# Shaping a nanobody against a tetratricopeptide repeat protein

The target is a tetratricopeptide repeat protein from Streptomyces, possibly just one domain of it.

Target sequence: MSFAVSPGCALALDPGHASAYASRGVAHHRLGHRDRALADLDRALELNPSYAWARERRDAVVRDRDG

Starting nanobody: QVQLVESGGGLVQAGGSLRLSCAASGNIFGGDLMGWYRQTPGSQRELVATIVLLPIFDAGNTNYVDSVKGRFTISGDNAKNTVYLQMSSLKPEDTAVYYCNLENPGSGDTPGEEYWGQGTQVTVSS

The site is largely helical, covering target residues between G16 and L31 plus A52 and W53, with loop residues D14, N48, S50 and Y51 alongside. Numbering is sequential along each chain, without an antibody scheme.

All structures and effects on binding here are computed, not measured. Each mutant is built on the incumbent, the best design so far, and its replacements are kept only if it scores above that design.

## The binder's loops against the helical face

What do V52A and P105R do together? Binder V52 rests on target A20, S23 and R24, while binder P105 lies against target S19 and W53 and hydrogen-bonds to Y51 through its backbone.

Result: Predicted binding is far weaker, with no reliable pose. Either replacement could disturb close packing.

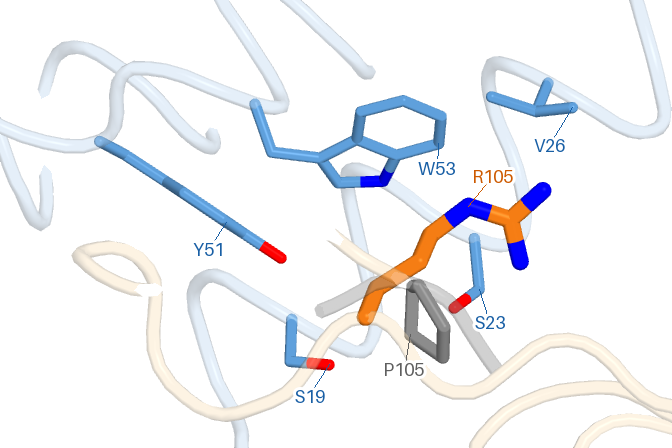
P105R near target S19, Y51 and W53, with the old side chain gray, the new one orange and target residues blue. Only one of the repeated predictions is pictured each time, with dashes for its possible hydrogen bonds; only those that persist from model to model count as bonds in the text.

How do F57W and E114W fare? Binder F57 contacts target A20, Y21 and R24; binder E114 has no consistent partner.

Result: The pair is predicted to be strongly deleterious, and the complex becomes uncertain. Added bulk may be responsible, at either position.

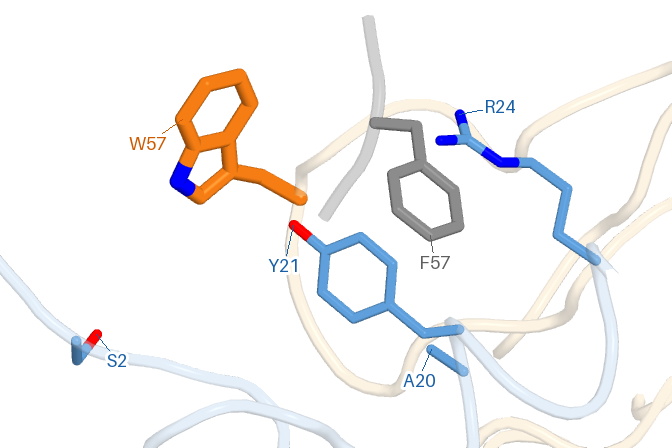
F57W near target A20, Y21 and R24, laid onto the earlier pose.

What about V52G, at the binder valine covering target A20, S23 and R24?

Result: The mutant scores far below the incumbent and has no dependable pose. Removing the side chain probably leaves a hollow against the helix.

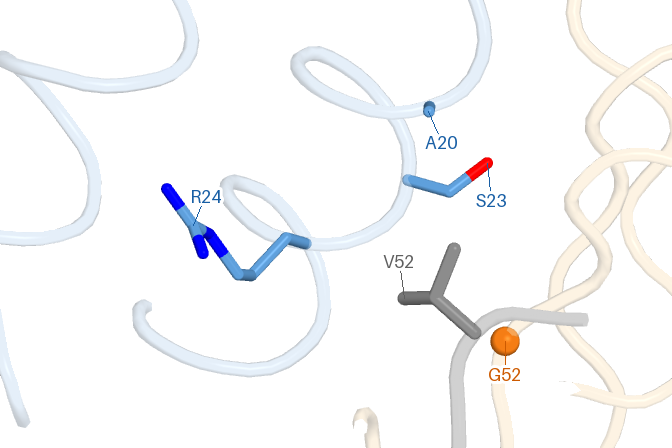
V52G beside target A20, S23 and R24.

What follows from G31L, where the binder's backbone hydrogen-bonds to target S23?

Result: Predicted binding is much weaker, and placement is uncertain. So close an approach likely leaves no room for leucine.

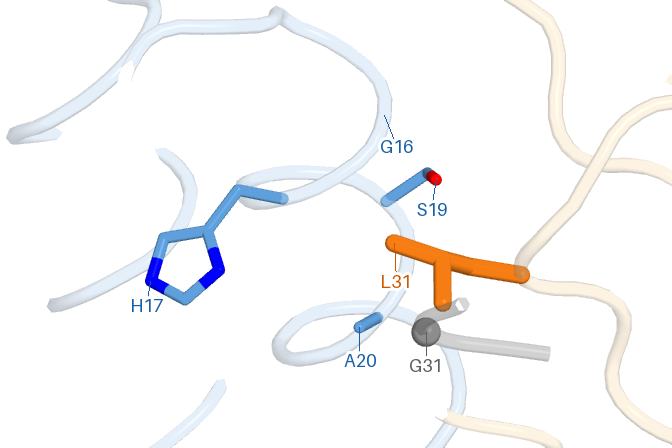
G31L near target G16, H17, S19 and A20.

How do G30R and T110K act together? Binder G30 has no steady contact, and binder T110 grazes target W53.

Result: The pair is predicted to be beneficial and enters the incumbent. Binder R30 brushes target S19, while K110 finds no regular partner. Binder L54 stops packing on target H17 and A20, and F57 on A20. These contacts do not explain the gain, and neither replacement can be credited alone.

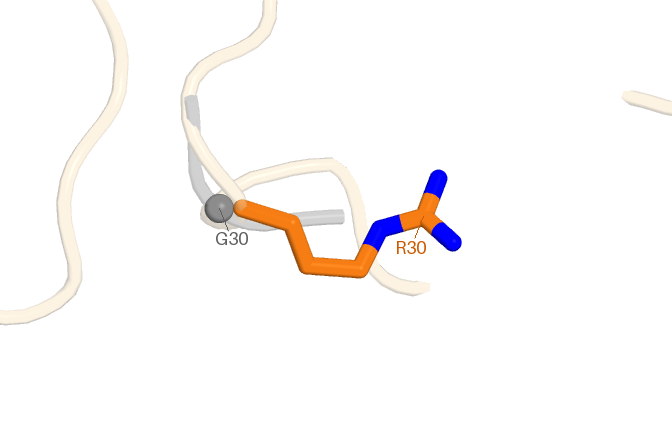
G30R, with the old binder laid onto the new pose and no target residue close enough to draw.

## CDR3 around target Y51 and W53

What does G112K do to a binder position that only skims target W53?

Result: It scores far below the incumbent, without a trustworthy pose. The loop may need glycine's small size or backbone freedom.

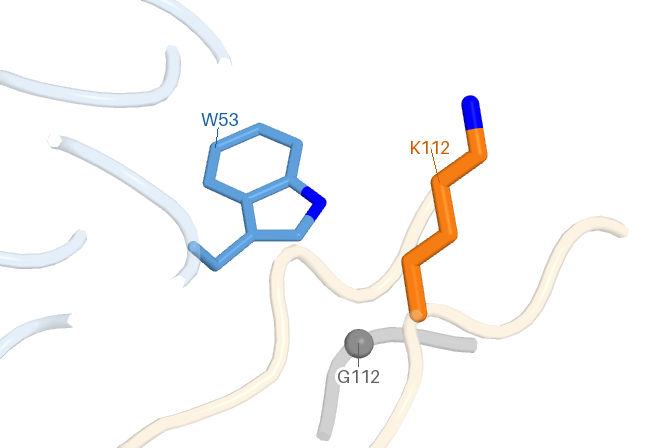
G112K beside target W53.

What about P105R alone, at the binder proline touching target S19, W53 and Y51?

Result: Predicted binding is far weaker, and no convincing complex forms. This replacement suffices for a large loss, probably because a long, charged chain cannot mimic proline's compact, rigid fit.

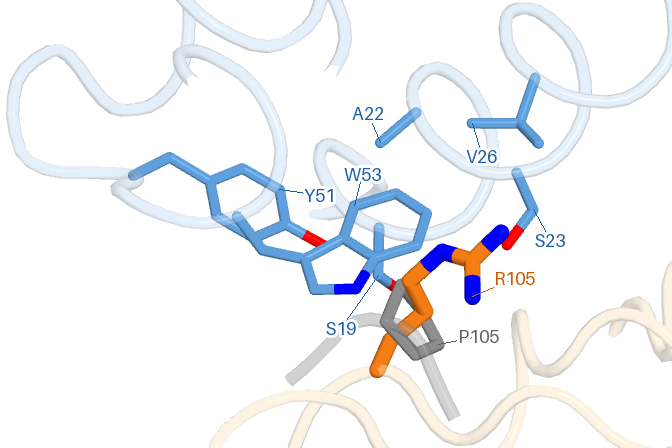
P105R near target S19, Y51 and W53, laid onto the earlier pose.

How does S107G fare, given binder S107's light contact with target N48 and Y51?

Result: It is predicted to be neutral, so serine stays. Glycine still grazes Y51, suggesting that the side chain contributes little.

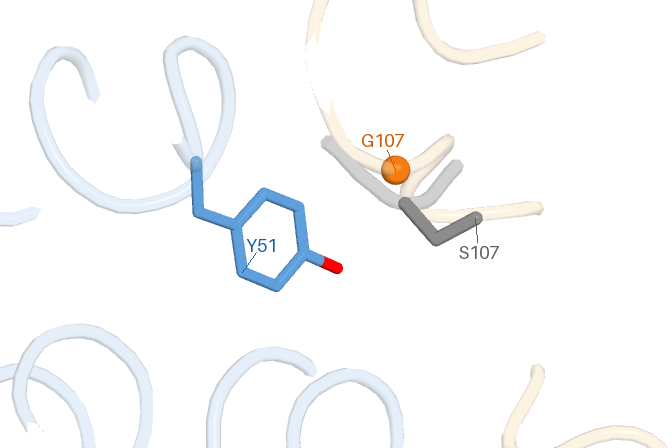
S107G beside target Y51.

What happens with E103D, which shortens the binder's salt-bridge partner for target R30?

Result: The mutant scores far below the incumbent, and its pose is unreliable. Aspartate keeps the charge but may be too short to reach R30 or cover nearby target W53.

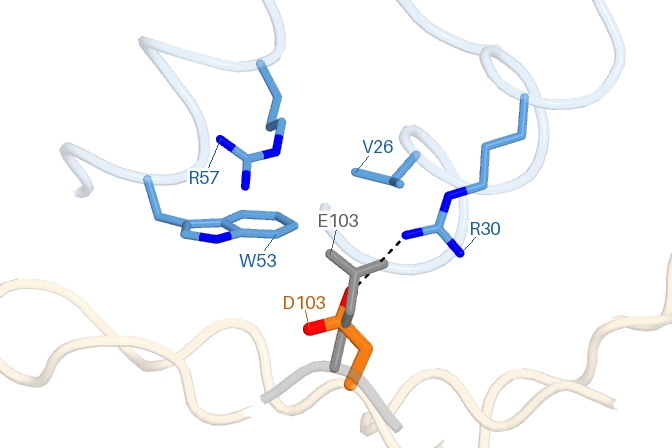
E103D among target V26, R30, W53 and R57.

## The rim of the site and the loop contacts

What does L54R change, now that binder L54 only brushes target A20?

Result: Predicted binding is stronger, and R54 joins the incumbent. It has no steady contact itself, but binder I56 gains packing on target H17, and F57 on A20 and Y21, while binder L33 leaves target V26. Arginine may suit an exposed position and let CDR2 settle differently.

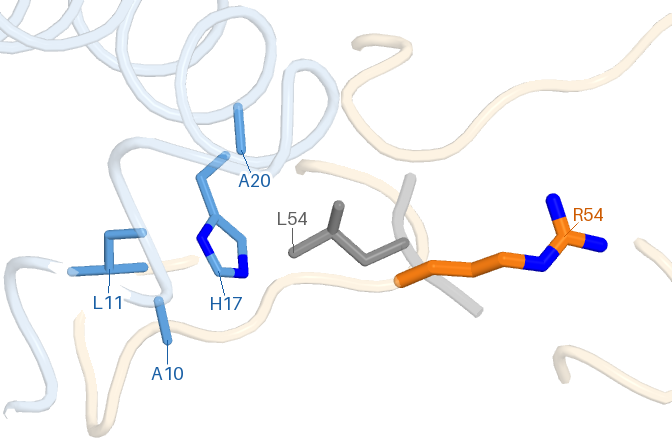
L54R near target A10, L11, H17 and A20.

What about G108P, where the binder's backbone hydrogen-bonds to the backbone of target A52?

Result: It is predicted to be strongly deleterious. Proline lies against target S50 and Y51, but the A52 bond disappears, plausibly because the ring restricts the loop's shape and leaves no amide hydrogen.

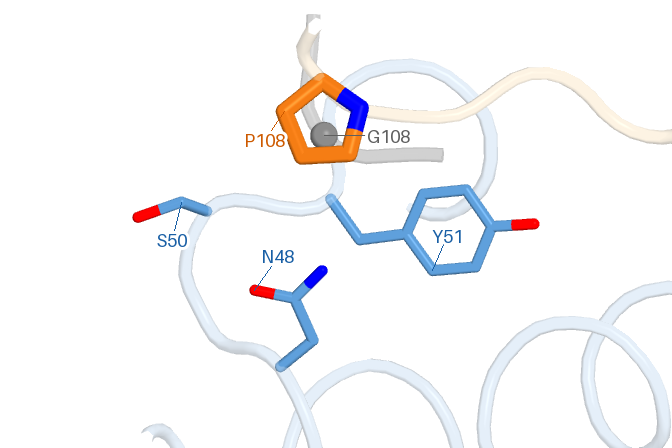
G108P near target N48, S50 and Y51.

How does D32E fare, lengthening a binder residue that just touches target S23?

Result: Predicted binding is much weaker. Glutamate still grazes S23, and binder L33, I56 and E103 gain packing on target V26, A20 and W53, respectively. The contacts leave the loss unexplained.

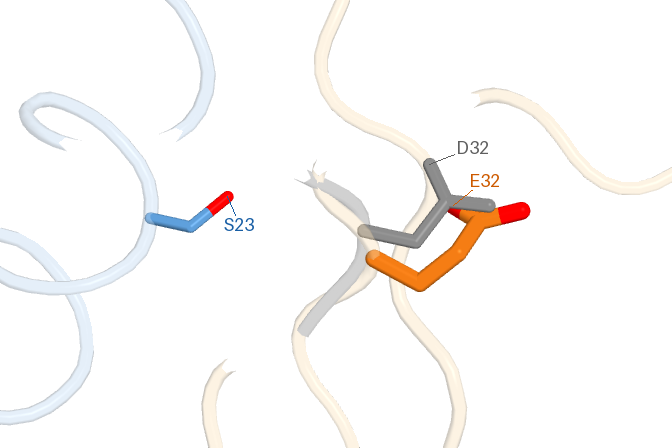
D32E beside target S23.

What does G108Q do at the binder's backbone link to target A52?

Result: It scores below the incumbent. Glutamine rests on target S50, and the A52 bond is again lost. Since glutamine has an amide hydrogen, glycine's size or flexibility is probably what both replacements lack.

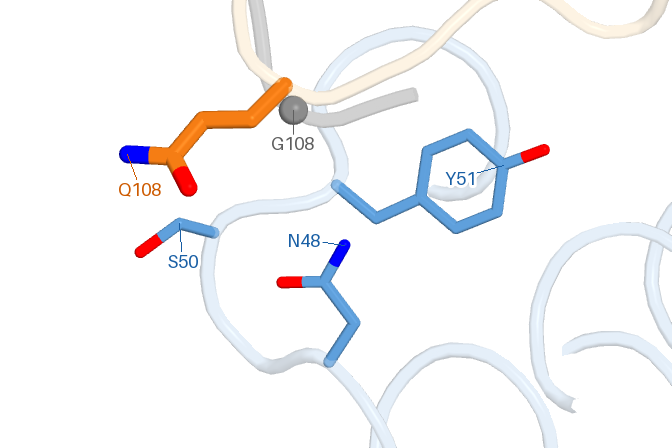
G108Q near target N48, S50 and Y51.

What about S107A, where the binder serine lightly touches target Y51?

Result: Predicted binding is essentially unchanged, and serine remains. Alanine keeps the light contact, again suggesting that the hydroxyl is dispensable.

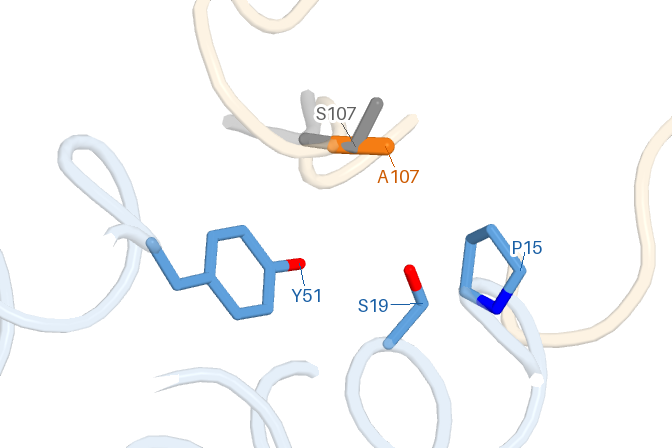
S107A near target P15, S19 and Y51.

How do F57W and P105W combine? Binder F57 lies on target A20, Y21 and R24, and binder P105 meets target S19, W53 and Y51.

Result: The mutant scores far below the incumbent, with no credible pose. Tryptophan may crowd either spot, but neither replacement is tested alone.

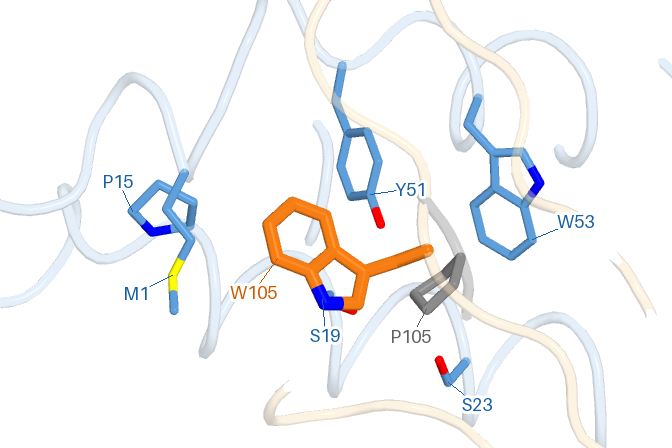
P105W near target S19, S23, Y51 and W53.

What follows from R30H with D32E? Binder R30 now contacts target G16 and makes a backbone hydrogen bond to S19; binder D32 skims target S23.

Result: The pair is predicted to be strongly deleterious. Histidine keeps the S19 bond but loses G16, while E32 still skims S23 and the packing gains seen with D32E recur. D32E alone causes a large predicted loss, so histidine's share is unclear.

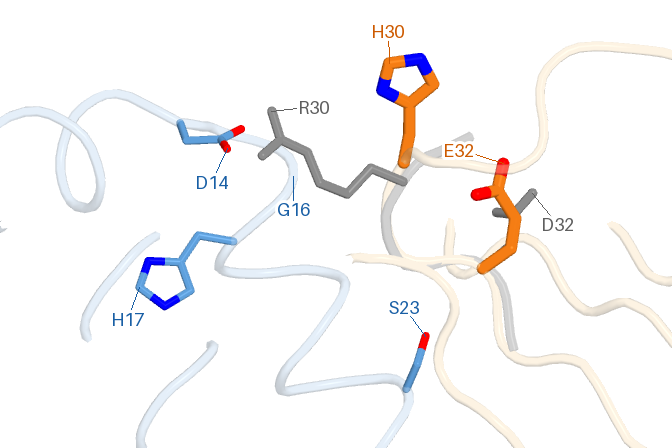
R30H and D32E near target D14, G16, H17 and S23.

## Beside target W53 and behind CDR1

What does E103I do in place of the binder's salt bridge to target R30?

Result: Predicted binding is stronger, making this mutant the incumbent. Isoleucine packs against target W53, and binder E114 takes over the bridge to target R30. Binder I56 gains target A20, while binder V52 and N63 lose target S23 and L31, respectively. A nonpolar surface probably suits the tryptophan ring, something aspartate cannot offer.

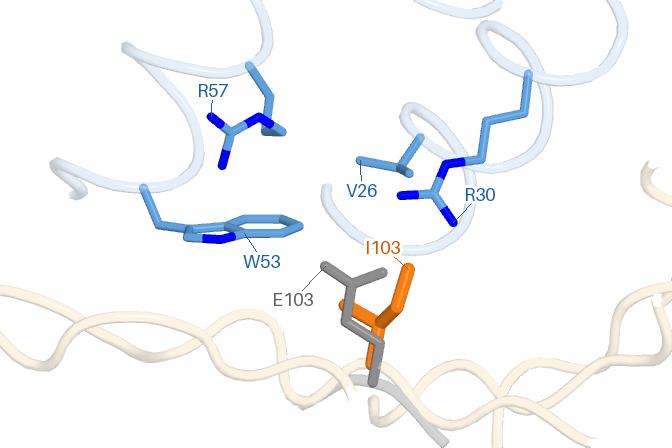
E103I among target V26, R30, W53 and R57.

How does M34V fare, at a binder position without consistent target contact?

Result: It scores below the incumbent. Valine also has no partner, though binder R30 regains its backbone bond to target S19, and binder L33 and V52 regain target V26 and S23. These contacts do not account for the loss; methionine may support the nanobody's fold.

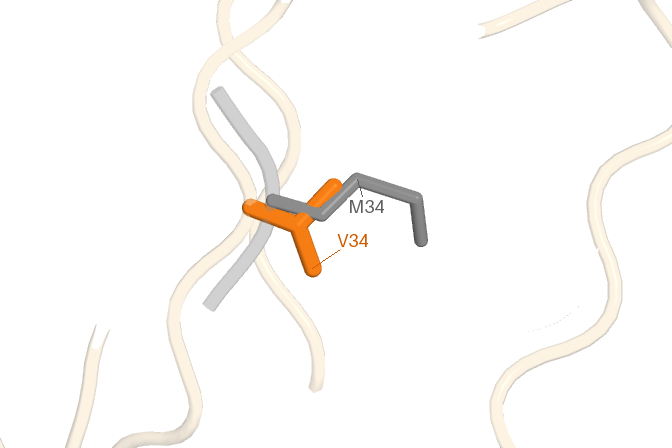
M34V, with no target residue close enough to draw.

## What the target asks of a binder

The best design carries G30R, L54R, E103I and T110K. Its interface is confidently modelled, and its predicted binding is far stronger than at the start.

Final sequence: QVQLVESGGGLVQAGGSLRLSCAASGNIFRGDLMGWYRQTPGSQRELVATIVLRPIFDAGNTNYVDSVKGRFTISGDNAKNTVYLQMSSLKPEDTAVYYCNLINPGSGDKPGEEYWGQGTQVTVSS

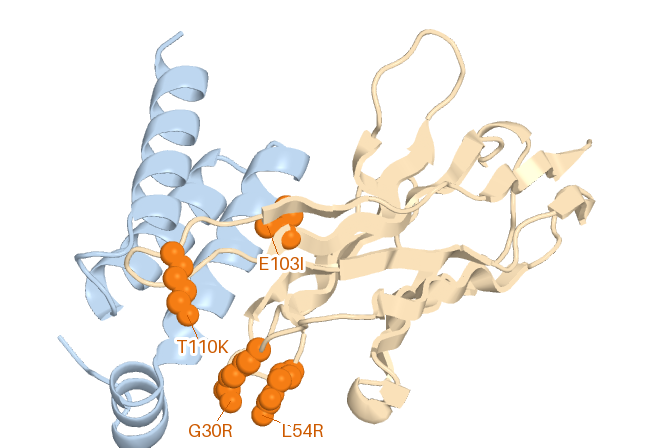
The final complex, with the target pale blue, the binder pale orange and changed side chains as orange spheres.

The predictions favor nonpolar side chains against the helices: binder V52 and I56 on target A20, L33 and T50 on target A27, L47 and V65 on target L31, and I103 and P105 on target W53.

They favor glycine where the backbone approaches closely, as with binder G31 at target S23 and G108 at target A52. Binder P105 and G106 add backbone bonds to target Y51.

Charges pair up in the final model, binder R30 with target D14 and binder E114 with target R30, which also hydrogen-bonds to binder Y37. Binder position 54 prefers arginine to leucine, and 107 tolerates serine, glycine or alanine.

In the binder, the predictions argue against adding side chains at G31, G108 or G112, stripping V52, putting arginine at 105 or valine at 34, and even the conservative-looking D32E and E103D.